# Nanobody design review: a Thermoprotei DNA-binding protein

The target is a DNA-binding protein from Thermoprotei, possibly a single domain of it: MIPVGAVVLSELARSRGSLLDRELYENVRKVMEAFGVELSRSEFNKILMTLELRGYIRVEGVKRDARIVHLVRIPHHRPHTRQHG

The starting binder is a nanobody (VHH): QVQLVESGGGSVQAGGSLRLSCAASGQLSNDYILGWFRQAPGKEREGVAALLPIIRQTYYADSVKGRFTVSLDNAKNTVYLQMNSLKPEDTALYYCAAVELVDIGGGGSDVYDYWGQGTQVTVSA

This is the structural model for those sequences.
Amino acid sequence: MIPVGAVVLSELARSRGSLLDRELYENVRKVMEAFGVELSRSEFNKILMTLELRGYIRVEGVKRDARIVHLVRIPHHRPHTRQHG
Amino acid sequence: QVQLVESGGGSVQAGGSLRLSCAASGQLSNDYILGWFRQAPGKEREGVAALLPIIRQTYYADSVKGRFTVSLDNAKNTVYLQMNSLKPEDTALYYCAAVELVDIGGGGSDVYDYWGQGTQVTVSA
């Protein structure tokens, strides 16, 4: 199963680090559907809460029912064939 | 338009290794999400491994973690799945998939997905 949280981070990275919550959900949902996985809004919200708790994103309210999701950091993984520069 | 062709499947005894290849006819970019999936007869297709180049991360199903490794060779436009310590329950048709988002942030959010025809892996006890 492709992790939905990883798709969330990838979409944010492609979008210069920020997307409206609504746009992010729709983009991630479409990607997950291409892999045959249905993503509910409730599951998406839980994933955002987890990502924010772990420090990968920050969710900012900008109106009554609008939020912006900001990428804070990406999980750092270094290929073992190269040293950190 | 990308076409994906898997190869490297076959029969092997439990404990053995195989390396699957997925050759792409079009250029794979950092905007692709790359994955390996498998389907055993009578079962639902399940995700095995994913590579997300833009965040430089790989992910594995719990059942294969520590035994399988996914990688991408950009020069050859090929995604690999190295499968070690194979078990009879790994027997399945293995598919390569690539998903690209084309127009982010401005013109649309179309998703393009490409799937190979699959390559059979059979692991005997």

The site is largely helical. A hydrophobic patch around target I2, P3, A6, V7, L9 and F35 meets the binder's CDR2, I33 of CDR1 and framework F37. CDR3 reaches a more polar area around target E11, R14 and K30, and also covers target V31 and A34.

Numbering is sequential along each chain and follows no antibody scheme, and all changes are in the binder. The structures and the direction of each binding effect are computed, with no measurement to confirm them.

## CDR2 and CDR3 along the target's helices

The mutant I55L/S109G is predicted to destabilize the starting complex severely. In CDR2, I55 rests against target A6 and L9, while S109 in CDR3 has no lasting contact. The mutant cannot be placed reliably on the target, and neither change can be blamed alone.

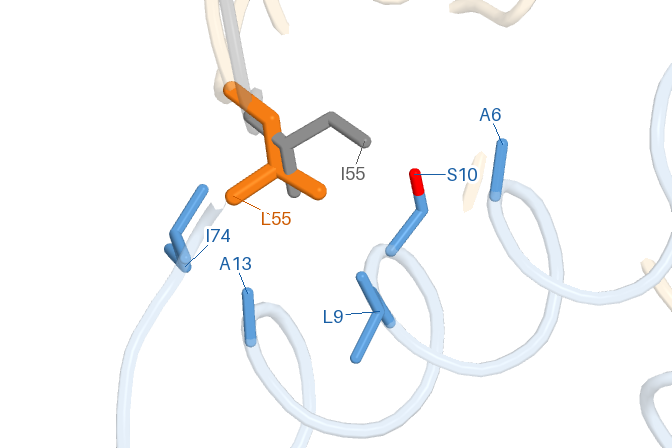
I55L overlaid on the earlier pose near target A6, L9 and I74, with the old side chain gray, the new one orange and target residues blue. In every panel, a dashed line is a polar contact in that particular model; the discussion ignores those that don't recur across predictions.

L101S, in CDR3, is expected to enhance affinity greatly and becomes the running best. Leucine lies against target E11 and R14, with a backbone hydrogen bond to R14. Serine loses that bond but still touches R14 and hydrogen-bonds to E11. Binder V99 now reaches target V31, and binder S109 bonds to target R14 and, through its backbone, N27. A smaller residue plausibly lets the loop settle against this charged surface.

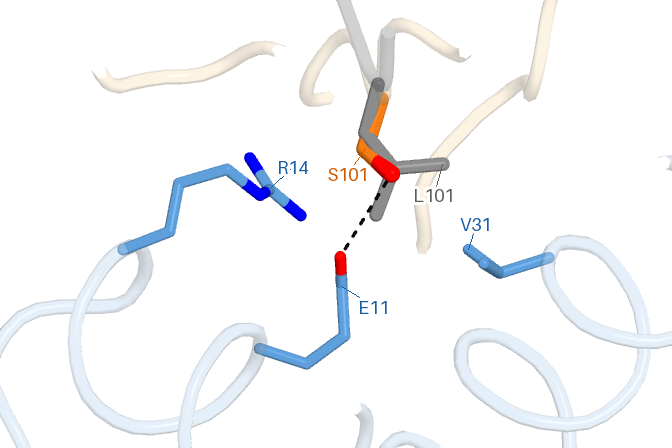
L101S with target E11, R14 and V31.

R56G, in CDR2, is predicted to be strongly deleterious. Arginine only grazes target H77, glycine only grazes target R78, and the binder shifts position. Such faint contacts do not explain the loss, although glycine may loosen the loop.

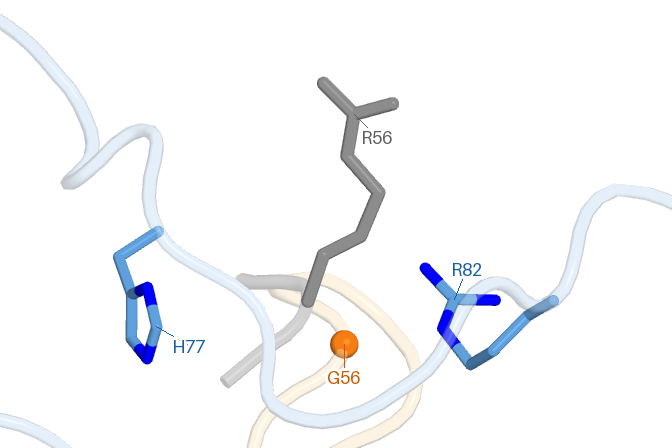
R56G with target H77 and R82.

With S109R in CDR3, affinity is expected to fall sharply. Serine hydrogen-bonds to target R14 and N27, and its backbone to target N27 and K30. Arginine keeps only the K30 bond and forms a salt bridge with target E11, but sits close to the positive R14. Repulsion and lost hydrogen bonds probably outweigh the gains, which include a salt bridge from binder D31 to target R14.

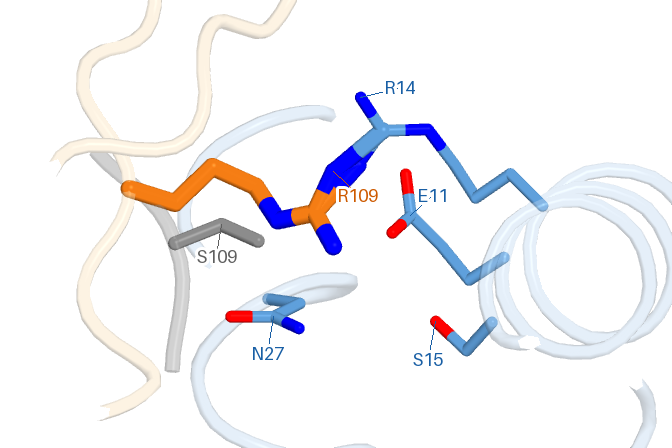
S109R among target E11, R14, S15 and N27.

R56F is predicted to be neutral and is not kept. Phenylalanine leans on target I74, replacing arginine's faint touch on target H77. Read alongside R56G, this suggests that position 56 benefits from a side chain but needs no positive charge.

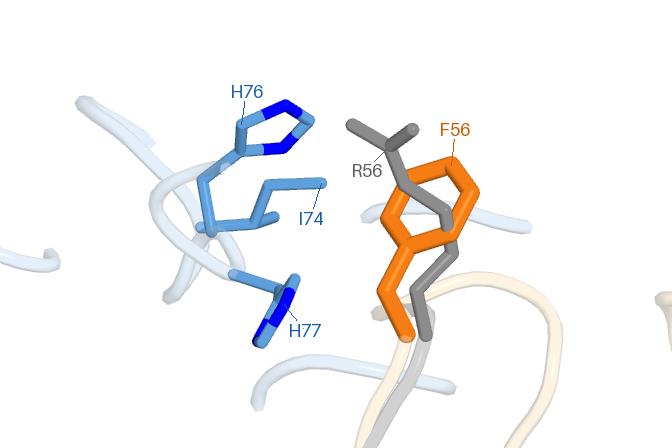
R56F beside target I74, H76 and H77.

## The loops around target R14

D31S/S101L/S109D, spanning CDR1 and CDR3, is predicted to destabilize the complex greatly. Binder residue 31 loses its contact with target R14, D109 keeps none of serine's hydrogen bonds, and the restored leucine lies against target R14 and V31. The binder moves, giving up the salt bridge from its D103 to target R14 and the contact of its V99 with target A34. The polar network appears to unravel, though no single change is isolated.

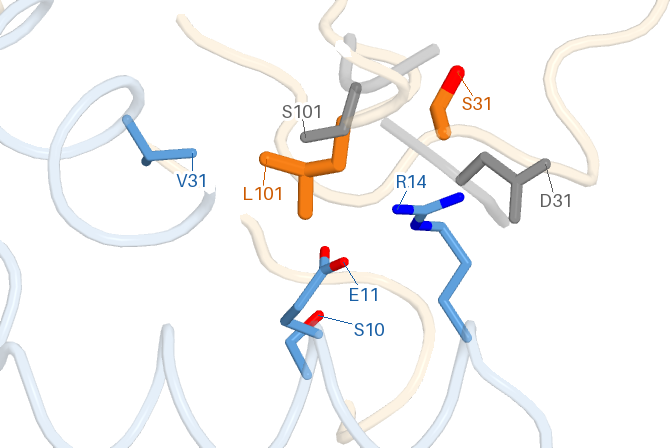
S101L and D31S with target S10, E11, R14 and V31.

For D103P, in CDR3, the predicted effect is neutral, and the running best stays as it is. Aspartate's salt bridge with target R14 disappears, and proline makes no lasting contact. The bridge may be worth little, or a stiffer loop may compensate.

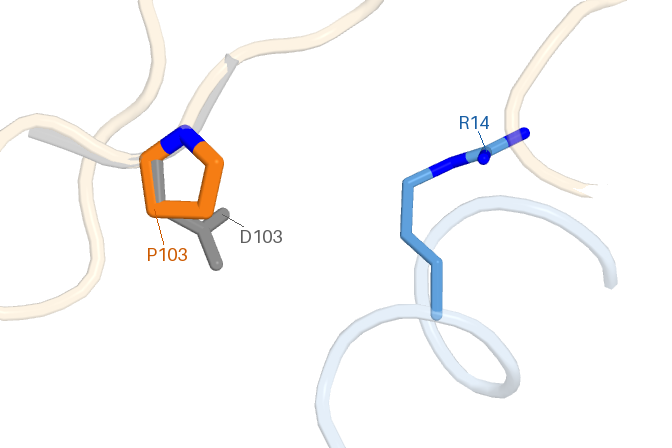
D103P and target R14.

## The hydrophobic patch and its borders

I33L/S109N is expected to reduce affinity greatly. Binder I33 sits against target V7 and F35, while S109 ties CDR3 to target R14, N27 and K30. Leucine branches differently and asparagine is longer than serine, so either could spoil a close fit, but no dependable structure emerges to tell.

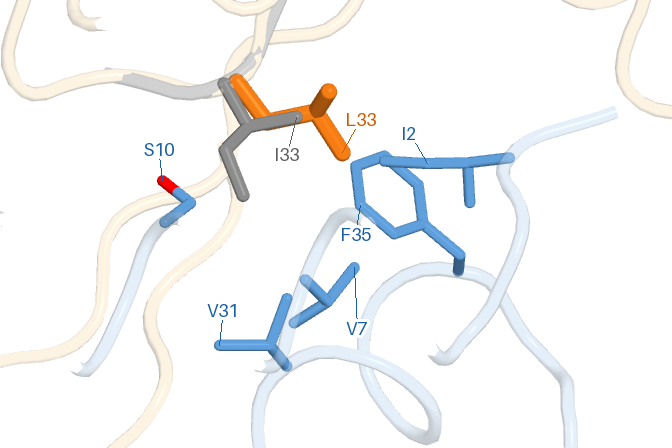
I33L overlaid on the earlier pose, near target I2, V7, V31 and F35.

The combination I33L/I55Y/S101T is predicted to be highly deleterious. In the running best, I55 nestles among target A6, L9, S10 and I74, where tyrosine may be too large. Threonine adds a methyl beside the hydroxyl that bonds to target E11, and position 33 is again reshaped. With the mutant's placement uncertain, the cause remains open.

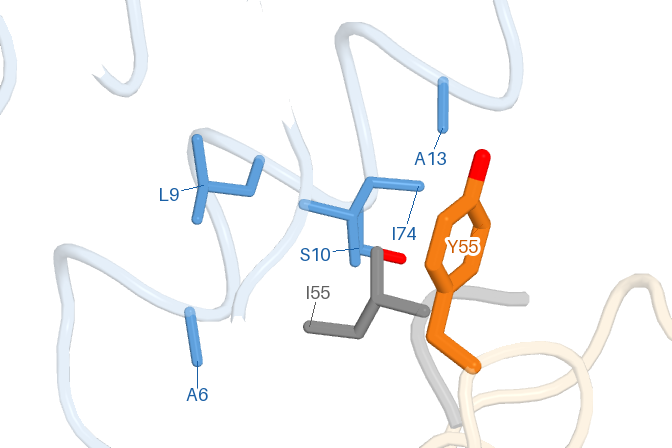
I55Y superimposed on the earlier pose, with target A6, L9, S10 and I74.

I54W/I55Q/Y59I, all in CDR2, is predicted to destabilize the complex severely. Binder I54 lies on target S10, A13 and R14, I55 sits beside it, and Y59 covers target P3 and A6. The mutant has no convincing binding mode. Added bulk, a polar amide on a greasy surface and the loss of an aromatic ring could each contribute.

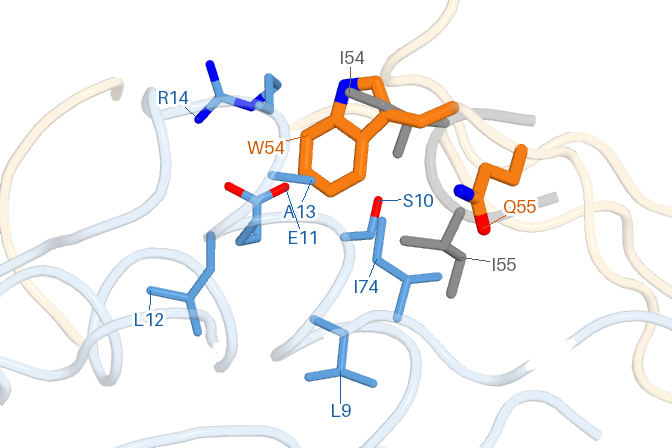
I54W and I55Q overlaid on the earlier pose, near target L9, S10, A13 and R14.

L52I/S101L/S109T is expected to reduce affinity steeply. In CDR2, L52 touches target I2 and A6, while the two CDR3 serines supply hydrogen bonds. Leucine removes the hydroxyl that meets target E11, and the other changes add branching next to the backbone. Crowding is plausible, but the modelled complex is too uncertain to show it.

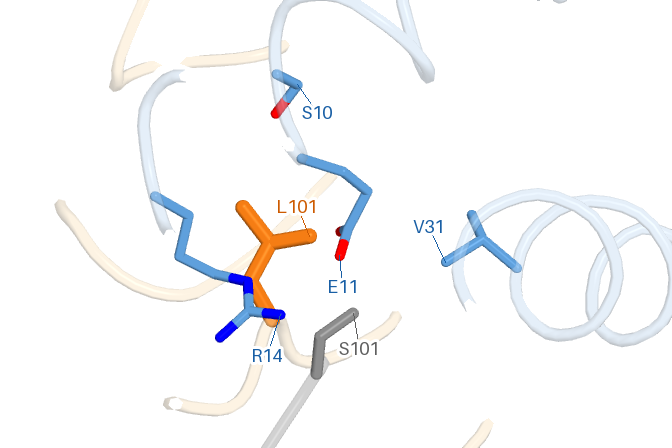
S101L placed on the earlier pose, with target S10, E11, R14 and V31.

I54Y is predicted to be strongly deleterious. Isoleucine fits against target S10, A13 and R14, whereas the tyrosine mutant finds no well-defined position. This single change suggests that the helix surface there accommodates a compact aliphatic group better than a large ring, consistent with the mutant containing I54W.

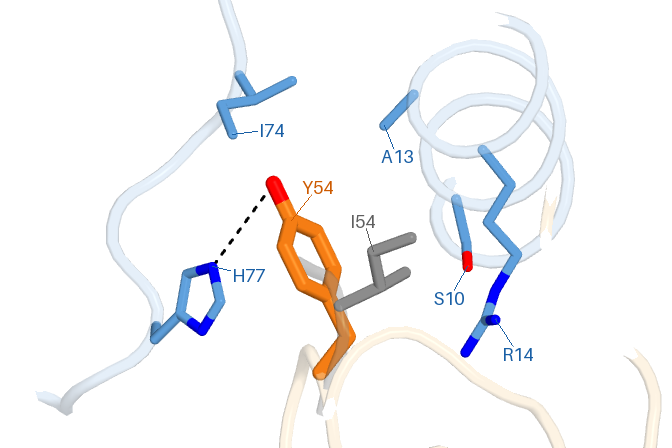
I54Y with target S10, A13, R14, I74 and H77.

D31Q/L52W/R56K is predicted to destabilize the complex greatly. Beforehand, D31 touches target R14, L52 meets target I2 and A6, and R56 skims target H77. The new contacts cannot be trusted. Tryptophan may overfill its space and glutamine removes a negative charge near R14, but the three effects cannot be separated.

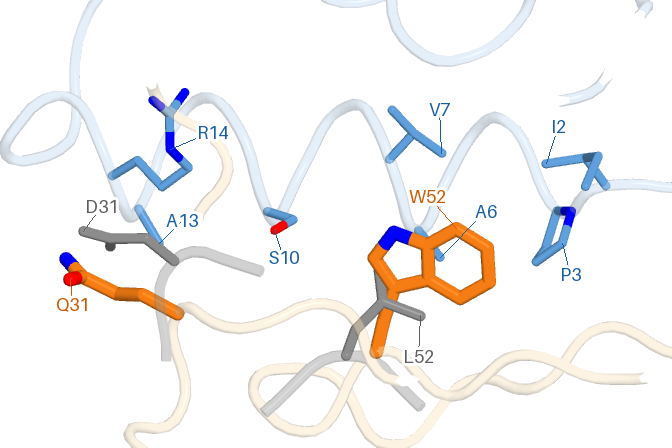
L52W and D31Q with target I2, A6, V7 and R14.

## CDR3's glycine-rich stretch and the target's N-terminal helix

I33F/I55T/G107M is expected to reduce affinity by a wide margin. It enlarges the residue facing target V7 and F35 and puts a smaller, polar one against target A6 and L9. It also replaces a flexible CDR3 glycine that brushes target L19, E23 and N27. No reliable arrangement results, so the responsible change is unknown.

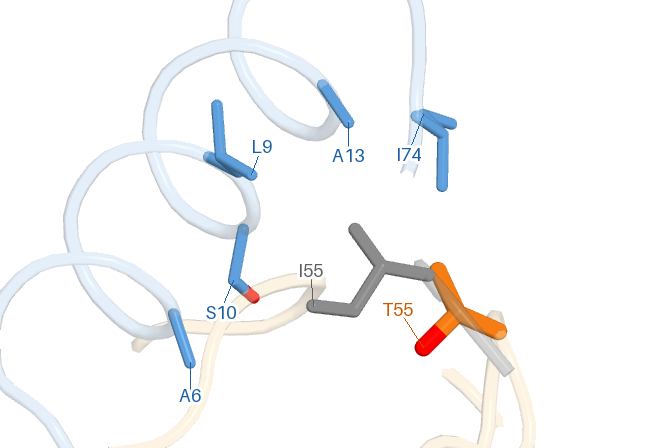
I55T overlaid on the earlier pose, near target A6, L9, S10 and I74.

D31E/G108Y is predicted to be beneficial, and both changes join L101S in the running best. Glutamate keeps aspartate's charge and its contact with target R14. Where glycine hardly reaches target N27, tyrosine lies against target E23 and E26, and binder D110 gains a salt bridge with target K30. The broader CDR3 footprint is a likely explanation, although neither change is tested alone.

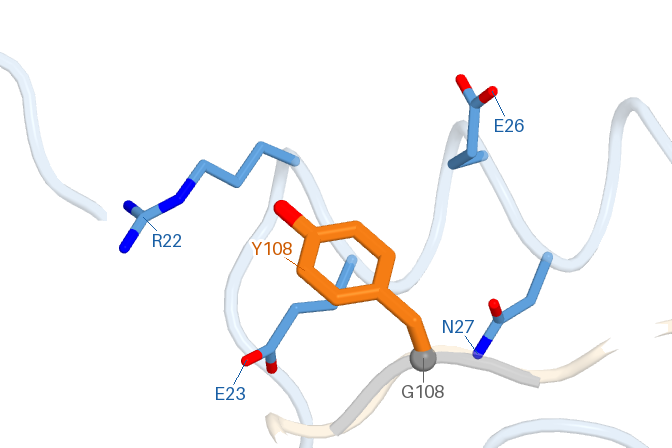
G108Y with target R22, E23, E26 and N27.

L52F/S101P/Y112K is predicted to stabilize the complex further and becomes the running best. Leucine at this stage touches only target A6, whereas phenylalanine spans target P3, A6, V7 and S10. Proline stays against target R14 without serine's bond to E11, and CDR3 position 112 has no lasting contact before or after. Binder G107 gains a backbone hydrogen bond to target E23, while binder A50 and I55 lose touch with target I2 and S10, respectively. Fuller coverage of the hydrophobic patch may drive the gain, but the credit belongs to the set.

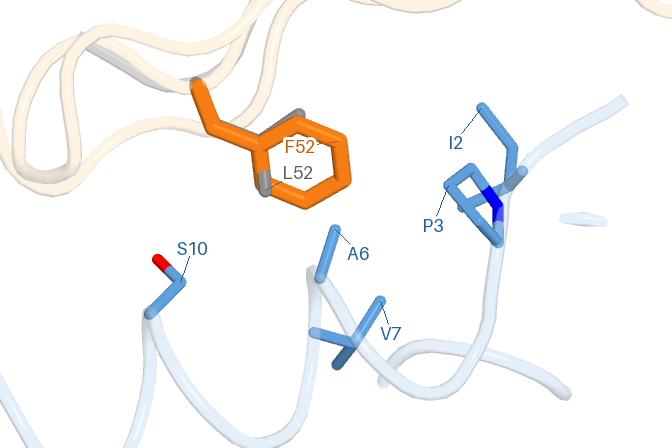
L52F with target I2, P3, A6, V7 and S10.

## The whole interface

The best design carries D31E/L52F/S101P/G108Y/Y112K on the L101S background, so position 101 ends as proline. It has a confidently modelled interface and is predicted to bind far better than the start.

Its sequence is: QVQLVESGGGSVQAGGSLRLSCAASGQLSNEYILGWFRQAPGKEREGVAALFPIIRQTYYADSVKGRFTVSLDNAKNTVYLQMNSLKPEDTALYYCAAVEPVDIGGGYSDVKDYWGQGTQVTVSA

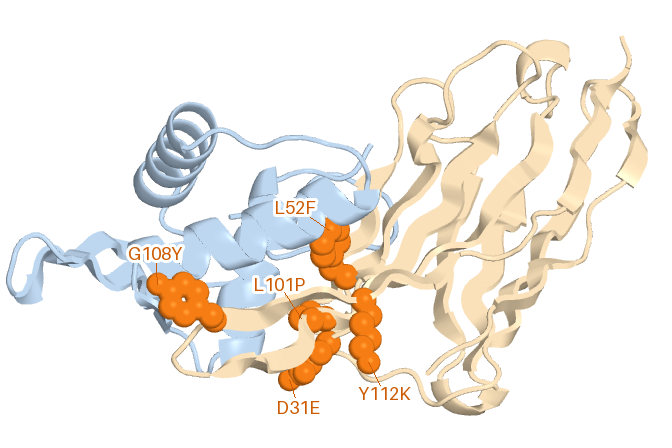
The final complex, with the target pale blue, the binder pale orange and side chains that differ from the start as orange spheres.

On the hydrophobic patch and its borders, the predictions favor closely fitted nonpolar side chains: isoleucine at binder positions 33, 54 and 55, supported by F37, Y59 and V99. Phenylalanine at 52 belongs to a beneficial combination, whereas isoleucine and tryptophan appear only in deleterious ones. Among these positions, only 54 is tested alone.

On the polar side, they favor a compact residue at binder position 101, either serine or, in combination, proline, so a hydrogen bond to target E11 seems dispensable. They also favor serine at 109, bonding to target R14, N27 and K30. An acidic residue at 31 and tyrosine at 108 accompany these in the best design, while the charges of binder R56 and D103 each appear optional.

The clearest things to avoid are tyrosine at 54, glycine at 56, leucine at 101 and arginine at 109. Every mutant that replaces I33 or I55 is also predicted to bind far worse, though always with other changes present.